Nanobody replacements against a Lachnospiraceae DUF6382 domain

A tyrosine sits at the centre of this site, on a helix of a DUF6382 domain-containing protein from Lachnospiraceae, offering a binder both an aromatic ring and a hydroxyl. The binder is a 112-residue nanobody. Every structure and every effect on binding described here comes from computation, not from experiment.

Target sequence: MQIDYKRDLNHTYVILQEEKEPDTASYQIRMLLTNAIPGLLDCKIGKMDDKTLFYYEVTSKQSLQSVFEQRSIGAEALRKLFEQLLDLLEELGQYLLAPDGLVLQPELVFADANLENFSFCYLPGKQGHTGCFQKQIRELMEYLLPKLDHQEQDAVVLGYGLYREISAEIFSVEMIQALLYQTGKEKKETTEQEGKERPRACLKNI

Starting nanobody: EVQLVESGGGLVQAGGSLRLSCVASGITSLRSVWAWYRQPPGNERDWVATIIRGATFPADSVKGRFTVSRDNAKNTLYLQMNSLEPEDTATYYCWDFRGRIWGQGTLVTVSS

Backbone model:
Amino acid sequence: MQIDYKRDLNHTYVILQEEKEPDTASYQIRMLLTNAIPGLLDCKIGKMDDKTLFYYEVTSKQSLQSVFEQRSIGAEALRKLFEQLLDLLEELGQYLLAPDGLVLQPELVFADANLENFSFCYLPGKQGHTGCFQKQIRELMEYLLPKLDHQEQDAVVLGYGLYREISAEIFSVEMIQALLYQTGKEKKETTEQEGKERPRACLKNI
Amino acid sequence: EVQLVESGGGLVQAGGSLRLSCVASGITSLRSVWAWYRQPPGNERDWVATIIRGATFPADSVKGRFTVSRDNAKNTLYLQMNSLEPEDTATYYCWDFRGRIWGQGTLVTVSS
Repeated sequence: MQIDYKRDLNHTYVILQEEKEPDTASYQIRMLLTNAIPGLLDCKIGKMDDKTLFYYEVTSKQSLQSVFEQRSIGAEALRKLFEQLLDLLEELGQYLLAPDGLVLQPELVFADANLENFSFCYLPGKQGHTGCFQKQIRELMEYLLPKLDHQEQDAVVLGYGLYREISAEIFSVEMIQALLYQTGKEKKETTEQEGKERPRACLKNI
Repeated sequence: EVQLVESGGGLVQAGGSLRLSCVASGITSLRSVWAWYRQPPGNERDWVATIIRGATFPADSVKGRFTVSRDNAKNTLYLQMNSLEPEDTATYYCWDFRGRIWGQGTLVTVSS
């Protein structure tokens, strides 16, 4: 897979070229070109010297690699990333698109400036590679773990908890969903309790 | 009740080495997520390194100089610190994710 970038005055594109020329009449390409799949970047096909190029519009977005070069990731952004990735898996299922077609390299996952919305590339030629999704999500998490805000206990607990589940021999979306729910519930209860009472008594250890 | 006890701190000259230990009582899981943090004088605690399922993740400031490891038979987490610099002067703490518990810390002083 070859990766190029193109920027003009008003637009920025990431351009992907597969090693093998794709079948442009395939079901997968047709679904990508004719549908706005929530969570995927808008995709267009072009040709240059009889080579098919996939254009992904990333205007006003930054890759995770660019964002986290100088910043840390907190619990809220990490939760949103994984929640949106899981929502995308459900959307792909409705279009009969395999998760292995997702591109999860930090250079090719994009976020808005506020880290509230994440956008993904889908590359049809990656489908049929069993285990590609699990390998990519593990590698993405390995990239993110040193970038965690280690001053935020919720970020640390969530981040390393997710990695433990992702790196297990049996990957389970349900376990990831449960972890996202559990840490969200725990945070809400702690915040409500601190907001309601503040006696000068010693805080409990741990 | 879970307790964490750090040891191995002391005074060392720049360029020297120390190995810190953290012994956990009441924790027996090899799958625990353990981390080292440090608190320089007058500053906030900073993350140093984490170990999870045998994988290790060091902070950039200590990568290549510090190595985290565990001895499961002794229920002990280690931090091997090499090529110490005065900026490494801090109280070092271990932290256990499941209990959300801190130890009391061990002081490391690196003299120039």

Numbering runs sequentially along each chain, not by an antibody scheme. The central tyrosine is the target's Tyr160, with Val156, Val157, Tyr163 and Arg164 on the same helix. Leu145 and Pro146 lie on another helix, followed by a loop carrying His150 and Gln151. All replacements are in the nanobody, and each candidate is built on and compared with the baseline, the best design so far.

1. p.Thr50Glu/p.Ala55Asn changes CDR2, where Thr50 hydrogen-bonds to and packs against the target's Tyr160, and Ala55 grazes Tyr163. Predicted binding is greatly reduced, so the starting design stays. The model finds no reliable placement for this candidate. A longer, charged glutamate may fit poorly against Tyr160, though Asn55 could share the blame.

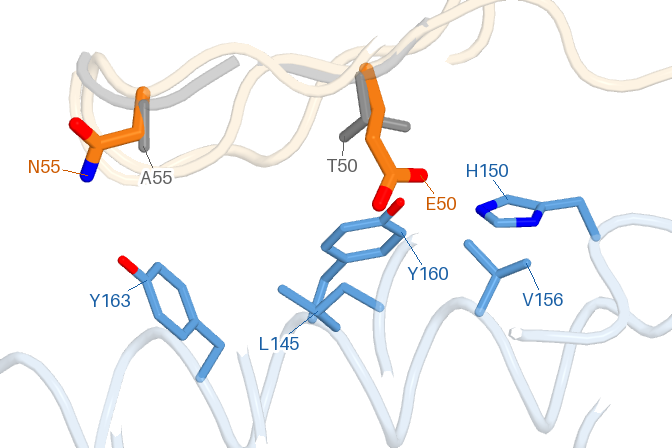
p.Thr50Glu/p.Ala55Asn laid onto the earlier pose near Tyr160 and Tyr163, with old side chains gray, new ones orange and target residues blue. Throughout, dashed lines are the polar contacts of just the one model drawn; the text goes by what most predictions agree on, which may be fewer bonds.

2. In p.Val33Ile/p.Phe97Val, the outgoing Val33 of CDR1 touches the target's Tyr160, while Phe97 of CDR3 covers Val156, Val157 and Tyr160. Predicted binding is improved, and this becomes the baseline. Ile33 stays on Tyr160, and Val97 keeps only the valines. In CDR2, Phe57 trades Pro146 for Tyr160, which Ile52 leaves. Branched aliphatic groups may pack more comfortably here, but neither replacement can be credited alone.

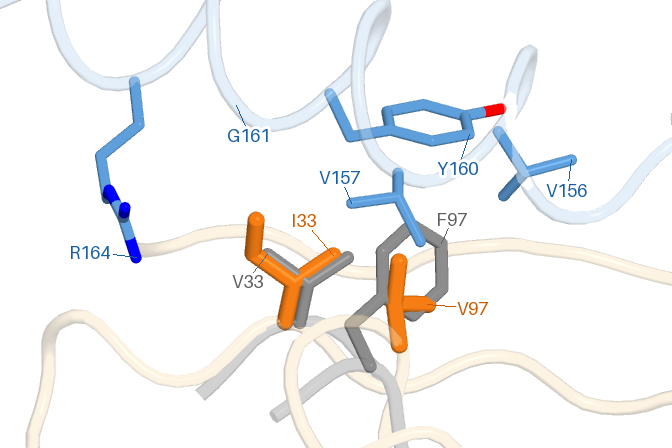
p.Val33Ile/p.Phe97Val beside the target's Val156, Val157 and Tyr160.

3. p.Phe57Leu replaces the CDR2 ring that lies against the target's Leu145, Tyr160 and Tyr163. The result is reduced predicted binding, and Phe57 is retained. Leucine reaches Leu145, Pro146 and Tyr160 but misses Tyr163. It is still hydrophobic, so the cost probably reflects how its shape fits this patch.

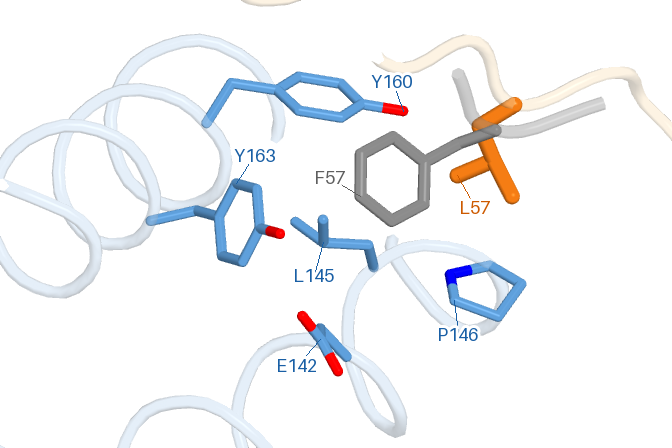
p.Phe57Leu among the target's Leu145, Pro146, Tyr160 and Tyr163.

4. p.Ile52Trp/p.Phe57Val/p.Arg100Met alters Ile52, which rests on the target's Tyr163 and Arg164, the same Phe57 ring, and Arg100 of CDR3, which forms a salt bridge with Asp154 and touches Val157. Predicted binding is sharply reduced, and none is kept. No dependable pose emerges. Added bulk, a lost ring and a lost charge are all plausible causes.

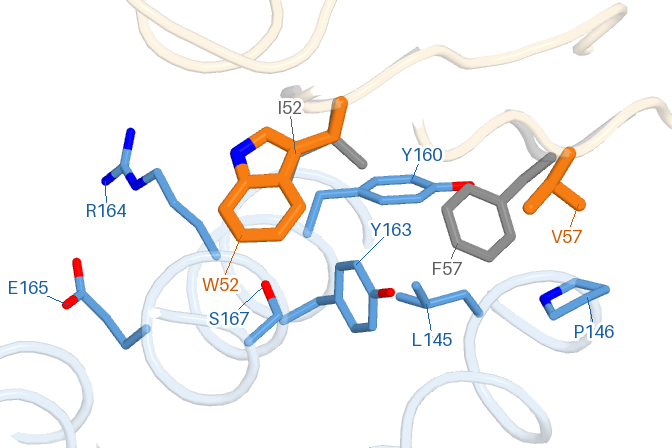
p.Ile52Trp and p.Phe57Val laid onto the earlier pose near Leu145, Tyr160, Tyr163 and Arg164.

5. With p.Ile33Ser/p.Ile52Trp, the residues exchanged are the isoleucine on the target's Tyr160 and the one on Tyr163 and Arg164. Predicted binding is reduced by a wide margin, so both isoleucines stay. Ser33 hardly reaches Tyr160. Trp52 keeps the old contacts and adds Ser167, but the nanobody's Arg53 loses its hydrogen bond to the Arg164 backbone. Serine may leave Tyr160 poorly covered, tryptophan may displace its neighbour, or both.

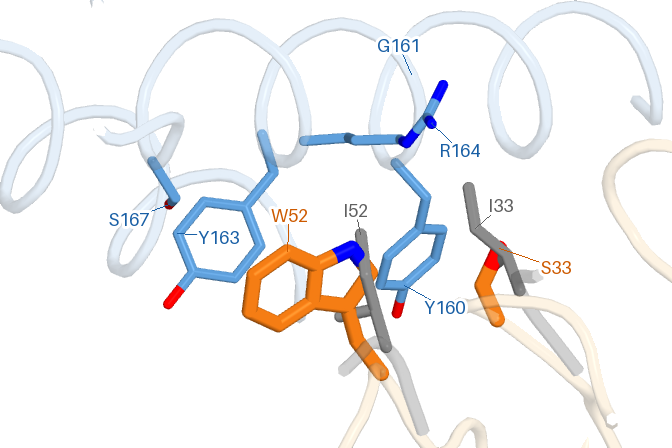
p.Ile33Ser/p.Ile52Trp facing the target's Tyr160, Tyr163, Arg164 and Ser167.

6. p.Arg53Leu concerns the CDR2 arginine that hydrogen-bonds to the backbone of the target's Arg164. Predicted binding is essentially unchanged, and the baseline stands. Leu53 packs against Arg164, perhaps making up for the hydrogen bond. Meanwhile the nanobody's Arg31 gains a salt bridge with Glu165 but comes close to the like charge of Arg164.

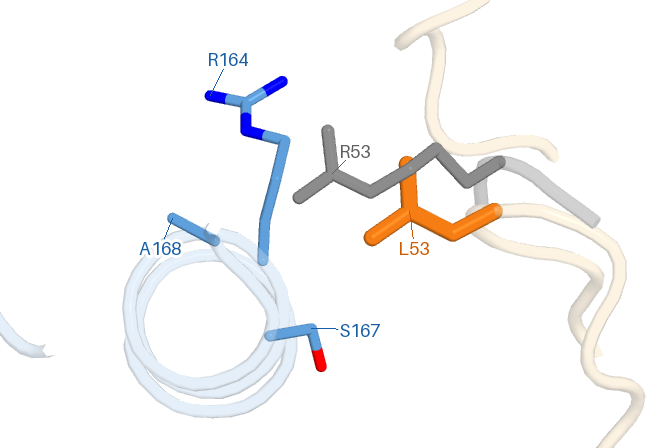
p.Arg53Leu next to the target's Arg164 and Ser167.

7. p.Phe57Tyr/p.Arg100Asn adds a hydroxyl to the ring on the target's Leu145, Tyr160 and Tyr163, and replaces the arginine on Asp154 and Val157. A large reduction in predicted binding follows, and the pair is dropped. The nanobody docks differently, with Tyr57 on Pro146 and Asn100 on Arg164. The Asp154 salt bridge may help hold the original orientation, though the hydroxyl could also disturb it.

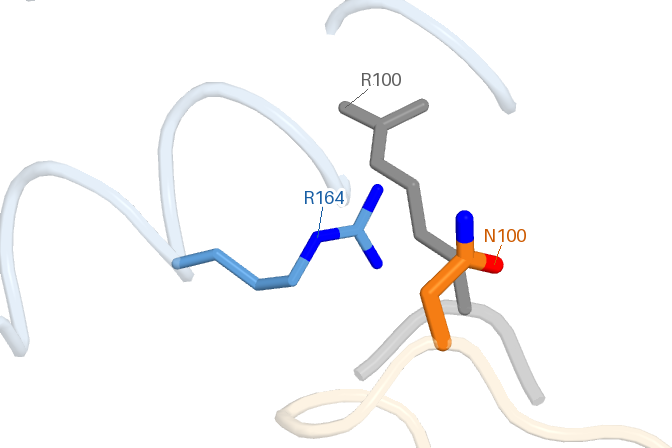
p.Arg100Asn near the target's Arg164, with the old binder laid onto the new pose.

8. p.Arg98Asp reverses the charge of a CDR3 residue that sits close to the target's Arg164. Predicted binding is improved, and Asp98 joins the baseline. It forms a salt bridge with Arg164, while Ile33 also packs on that arginine and Ile52 returns to Tyr160. Since this replacement comes alone, the gain belongs to it, most likely because repulsion has become attraction.

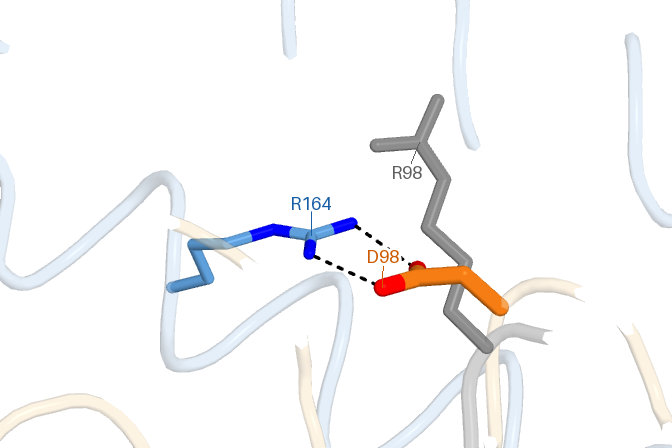
p.Arg98Asp opposite the target's Arg164.

9. p.Ile52Tyr/p.Val97Ile/p.Ile101Leu involves Ile52, now on the target's Tyr160 and Tyr163, Val97 on Val156 and Val157, and Ile101 of CDR3, which has no lasting contact. Predicted binding comes out about unchanged, so nothing carries forward. Tyr52 lies on Tyr163 and Arg164, Ile97 extends to Tyr160, and Leu101 stays clear. Position 52 can apparently hold a ring, so the earlier tryptophan results do not rule out aromatics there.

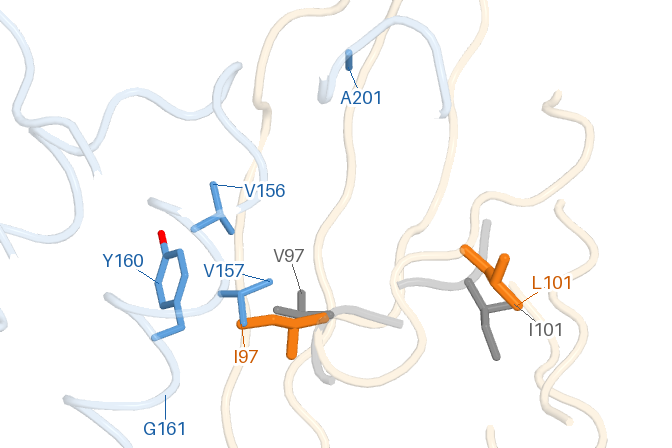
p.Val97Ile and p.Ile101Leu with the target's Val156, Val157 and Tyr160.

10. p.Arg31Asp/p.Phe57Thr pairs a CDR1 replacement with another at the ring on the target's Leu145, Tyr160 and Tyr163. Arg31 packs on Arg164 despite their shared charge, hydrogen-bonds to it through the backbone, and forms a salt bridge with Glu165. The candidate leaves predicted binding roughly unchanged and is not adopted. Asp31 keeps the packing and hydrogen bond but not the bridge, and Thr57 touches only Leu145 and Pro146. Relieved repulsion might offset lost ring contacts, or both changes might simply matter little.

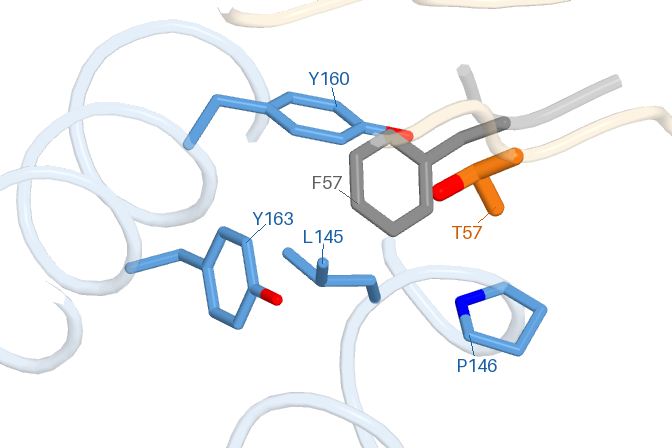
p.Phe57Thr near the target's Leu145, Pro146, Tyr160 and Tyr163.

11. p.Arg31Tyr/p.Asp98Tyr/p.Arg100Met neutralizes Arg31 beside the target's Arg164 and Glu165, Asp98 opposite Arg164, and Arg100, which here pairs with both Asp154 and Glu186. Predicted binding is reduced, and the charged residues remain. Tyr31 keeps just the backbone hydrogen bond, Tyr98 packs on Arg164, and Met100 moves to Gln153. Packing, even with gains elsewhere, seems a poor substitute for these salt bridges.

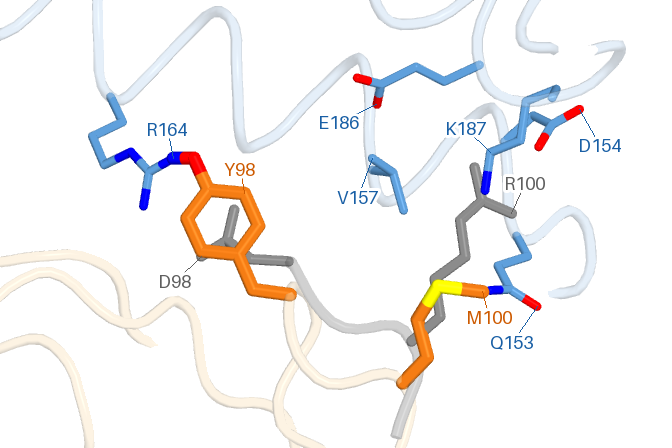
p.Asp98Tyr and p.Arg100Met with the target's Gln153, Asp154, Arg164 and Glu186.

12. p.Arg31Gln/p.Ile101Trp again replaces the arginine next to the target's Arg164 and Glu165, along with the non-contacting Ile101. Predicted binding is about unchanged, as the baseline holds its place. Gln31 retains the backbone hydrogen bond, and Trp101 finds no steady partner. Losing an attraction to Glu165 and a repulsion from Arg164 together may roughly cancel.

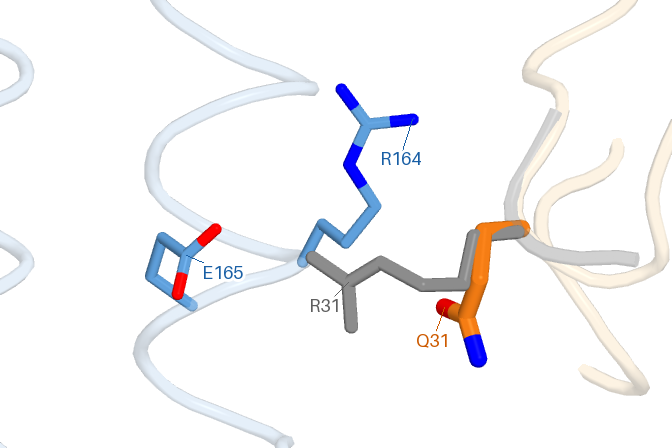
p.Arg31Gln beside the target's Arg164 and Glu165.

13. In p.Ala55Val/p.Thr56Ala/p.Val97Thr, Ala55 starts out brushing the target's Tyr163, its CDR2 neighbour Thr56 has no stable contact, and Val97 sits on Val156 and Val157. Predicted binding is effectively unchanged, and the set is left behind. Val55 still only brushes Tyr163, Ala56 stays clear, and Thr97 touches both valines, probably because threonine shares valine's branched shape.

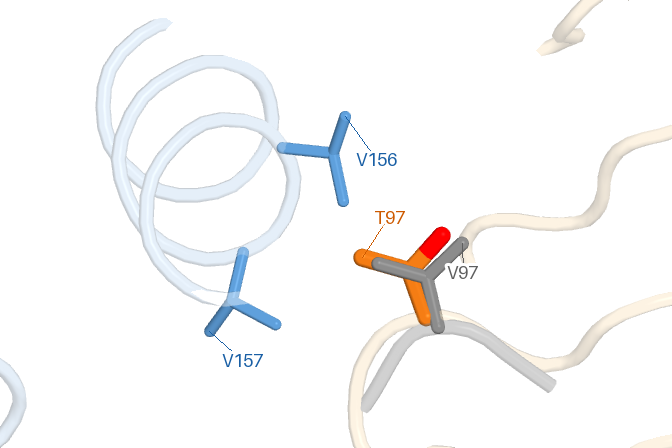
p.Val97Thr against the target's Val156 and Val157.

14. p.Leu30Asp/p.Arg31Asp/p.Arg53Leu takes in Leu30 of CDR1, which has no persistent contact, Arg31 by the target's Arg164 and Glu165, and Arg53, now hydrogen-bonded to Ser167. Predicted binding is improved, making this the baseline. Asp31 keeps its backbone hydrogen bond and packing with Arg164, Leu53 packs there too, and Asp30 makes no steady contact. A less positive surface around Arg164 is a reasonable explanation. Asp31 and Leu53 each appeared earlier in candidates that brought no gain, however, so the credit goes to the combination.

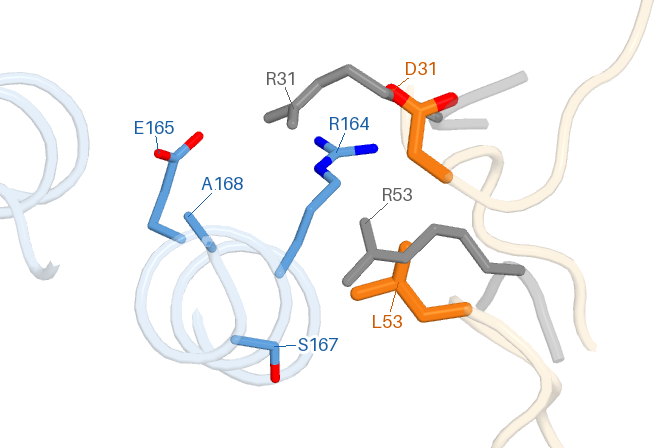
p.Arg31Asp and p.Arg53Leu around the target's Arg164, Glu165 and Ser167.

15. p.Ser32Ala/p.Ile52Val/p.Ala55Leu changes Ser32 of CDR1, without a regular partner, Ile52 on the target's Tyr163 and Arg164, and Ala55 at the fringe of Tyr163. Predicted binding is more or less unchanged, and the baseline is kept. Ala32 skims Arg164, Val52 holds only Tyr163, and Leu55 now packs on Tyr163. Small gains and losses at the rim may balance.

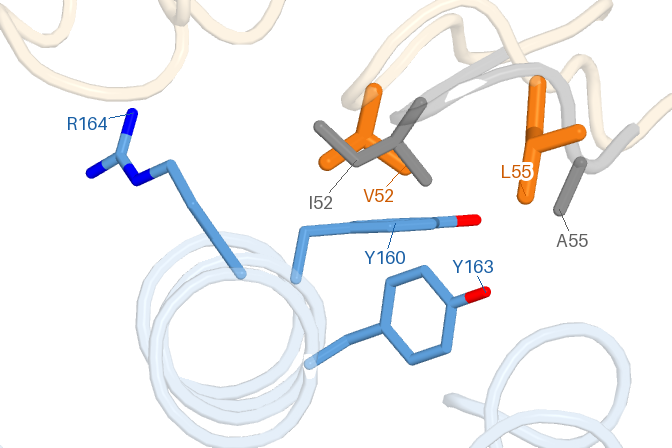
p.Ile52Val and p.Ala55Leu near the target's Tyr160, Tyr163 and Arg164.

The best design overall is candidate 14, which carries p.Leu30Asp/p.Arg31Asp/p.Val33Ile/p.Arg53Leu/p.Phe97Val/p.Arg98Asp. Its predicted binding is greatly improved over the start, and its interface is modelled with confidence.

Final nanobody: EVQLVESGGGLVQAGGSLRLSCVASGITSDDSIWAWYRQPPGNERDWVATIILGATFPADSVKGRFTVSRDNAKNTLYLQMNSLEPEDTATYYCWDVDGRIWGQGTLVTVSS

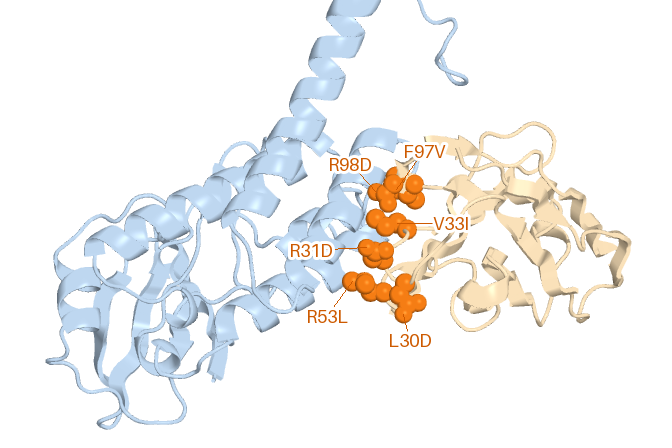
The whole final complex, with the target pale blue, the nanobody pale orange and the side chains that differ from the start as orange spheres.

The predictions favor hydrophobic cover for the target's central helix, with matching charges on either side. Around Tyr160 and Tyr163, that means the nanobody's Ile33, the small hydrogen-bonding Thr50, Phe57 and a residue such as isoleucine at 52. A compact branched side chain at 97 suits Val156 and Val157. Trp95 on Gln153 and Val156, and the framework's Tyr37, Arg45 and Trp47 on the stretch from Pro146 to Gln151, complete the interface, though none was varied.

For charge, the clearest predicted preference is aspartate at 98 opposite the target's Arg164, with the Asp30, Asp31 and Leu53 combination adding a further gain. Arg100 opposite Asp154 looks worth keeping, since every candidate without it fares worse, albeit always with other replacements. Positions 32, 55, 56 and 101 appear to offer little. The predictions argue against arginine at 98 and leucine at 57 and, less directly, against glutamate at 50, serine at 33 and tryptophan at 52.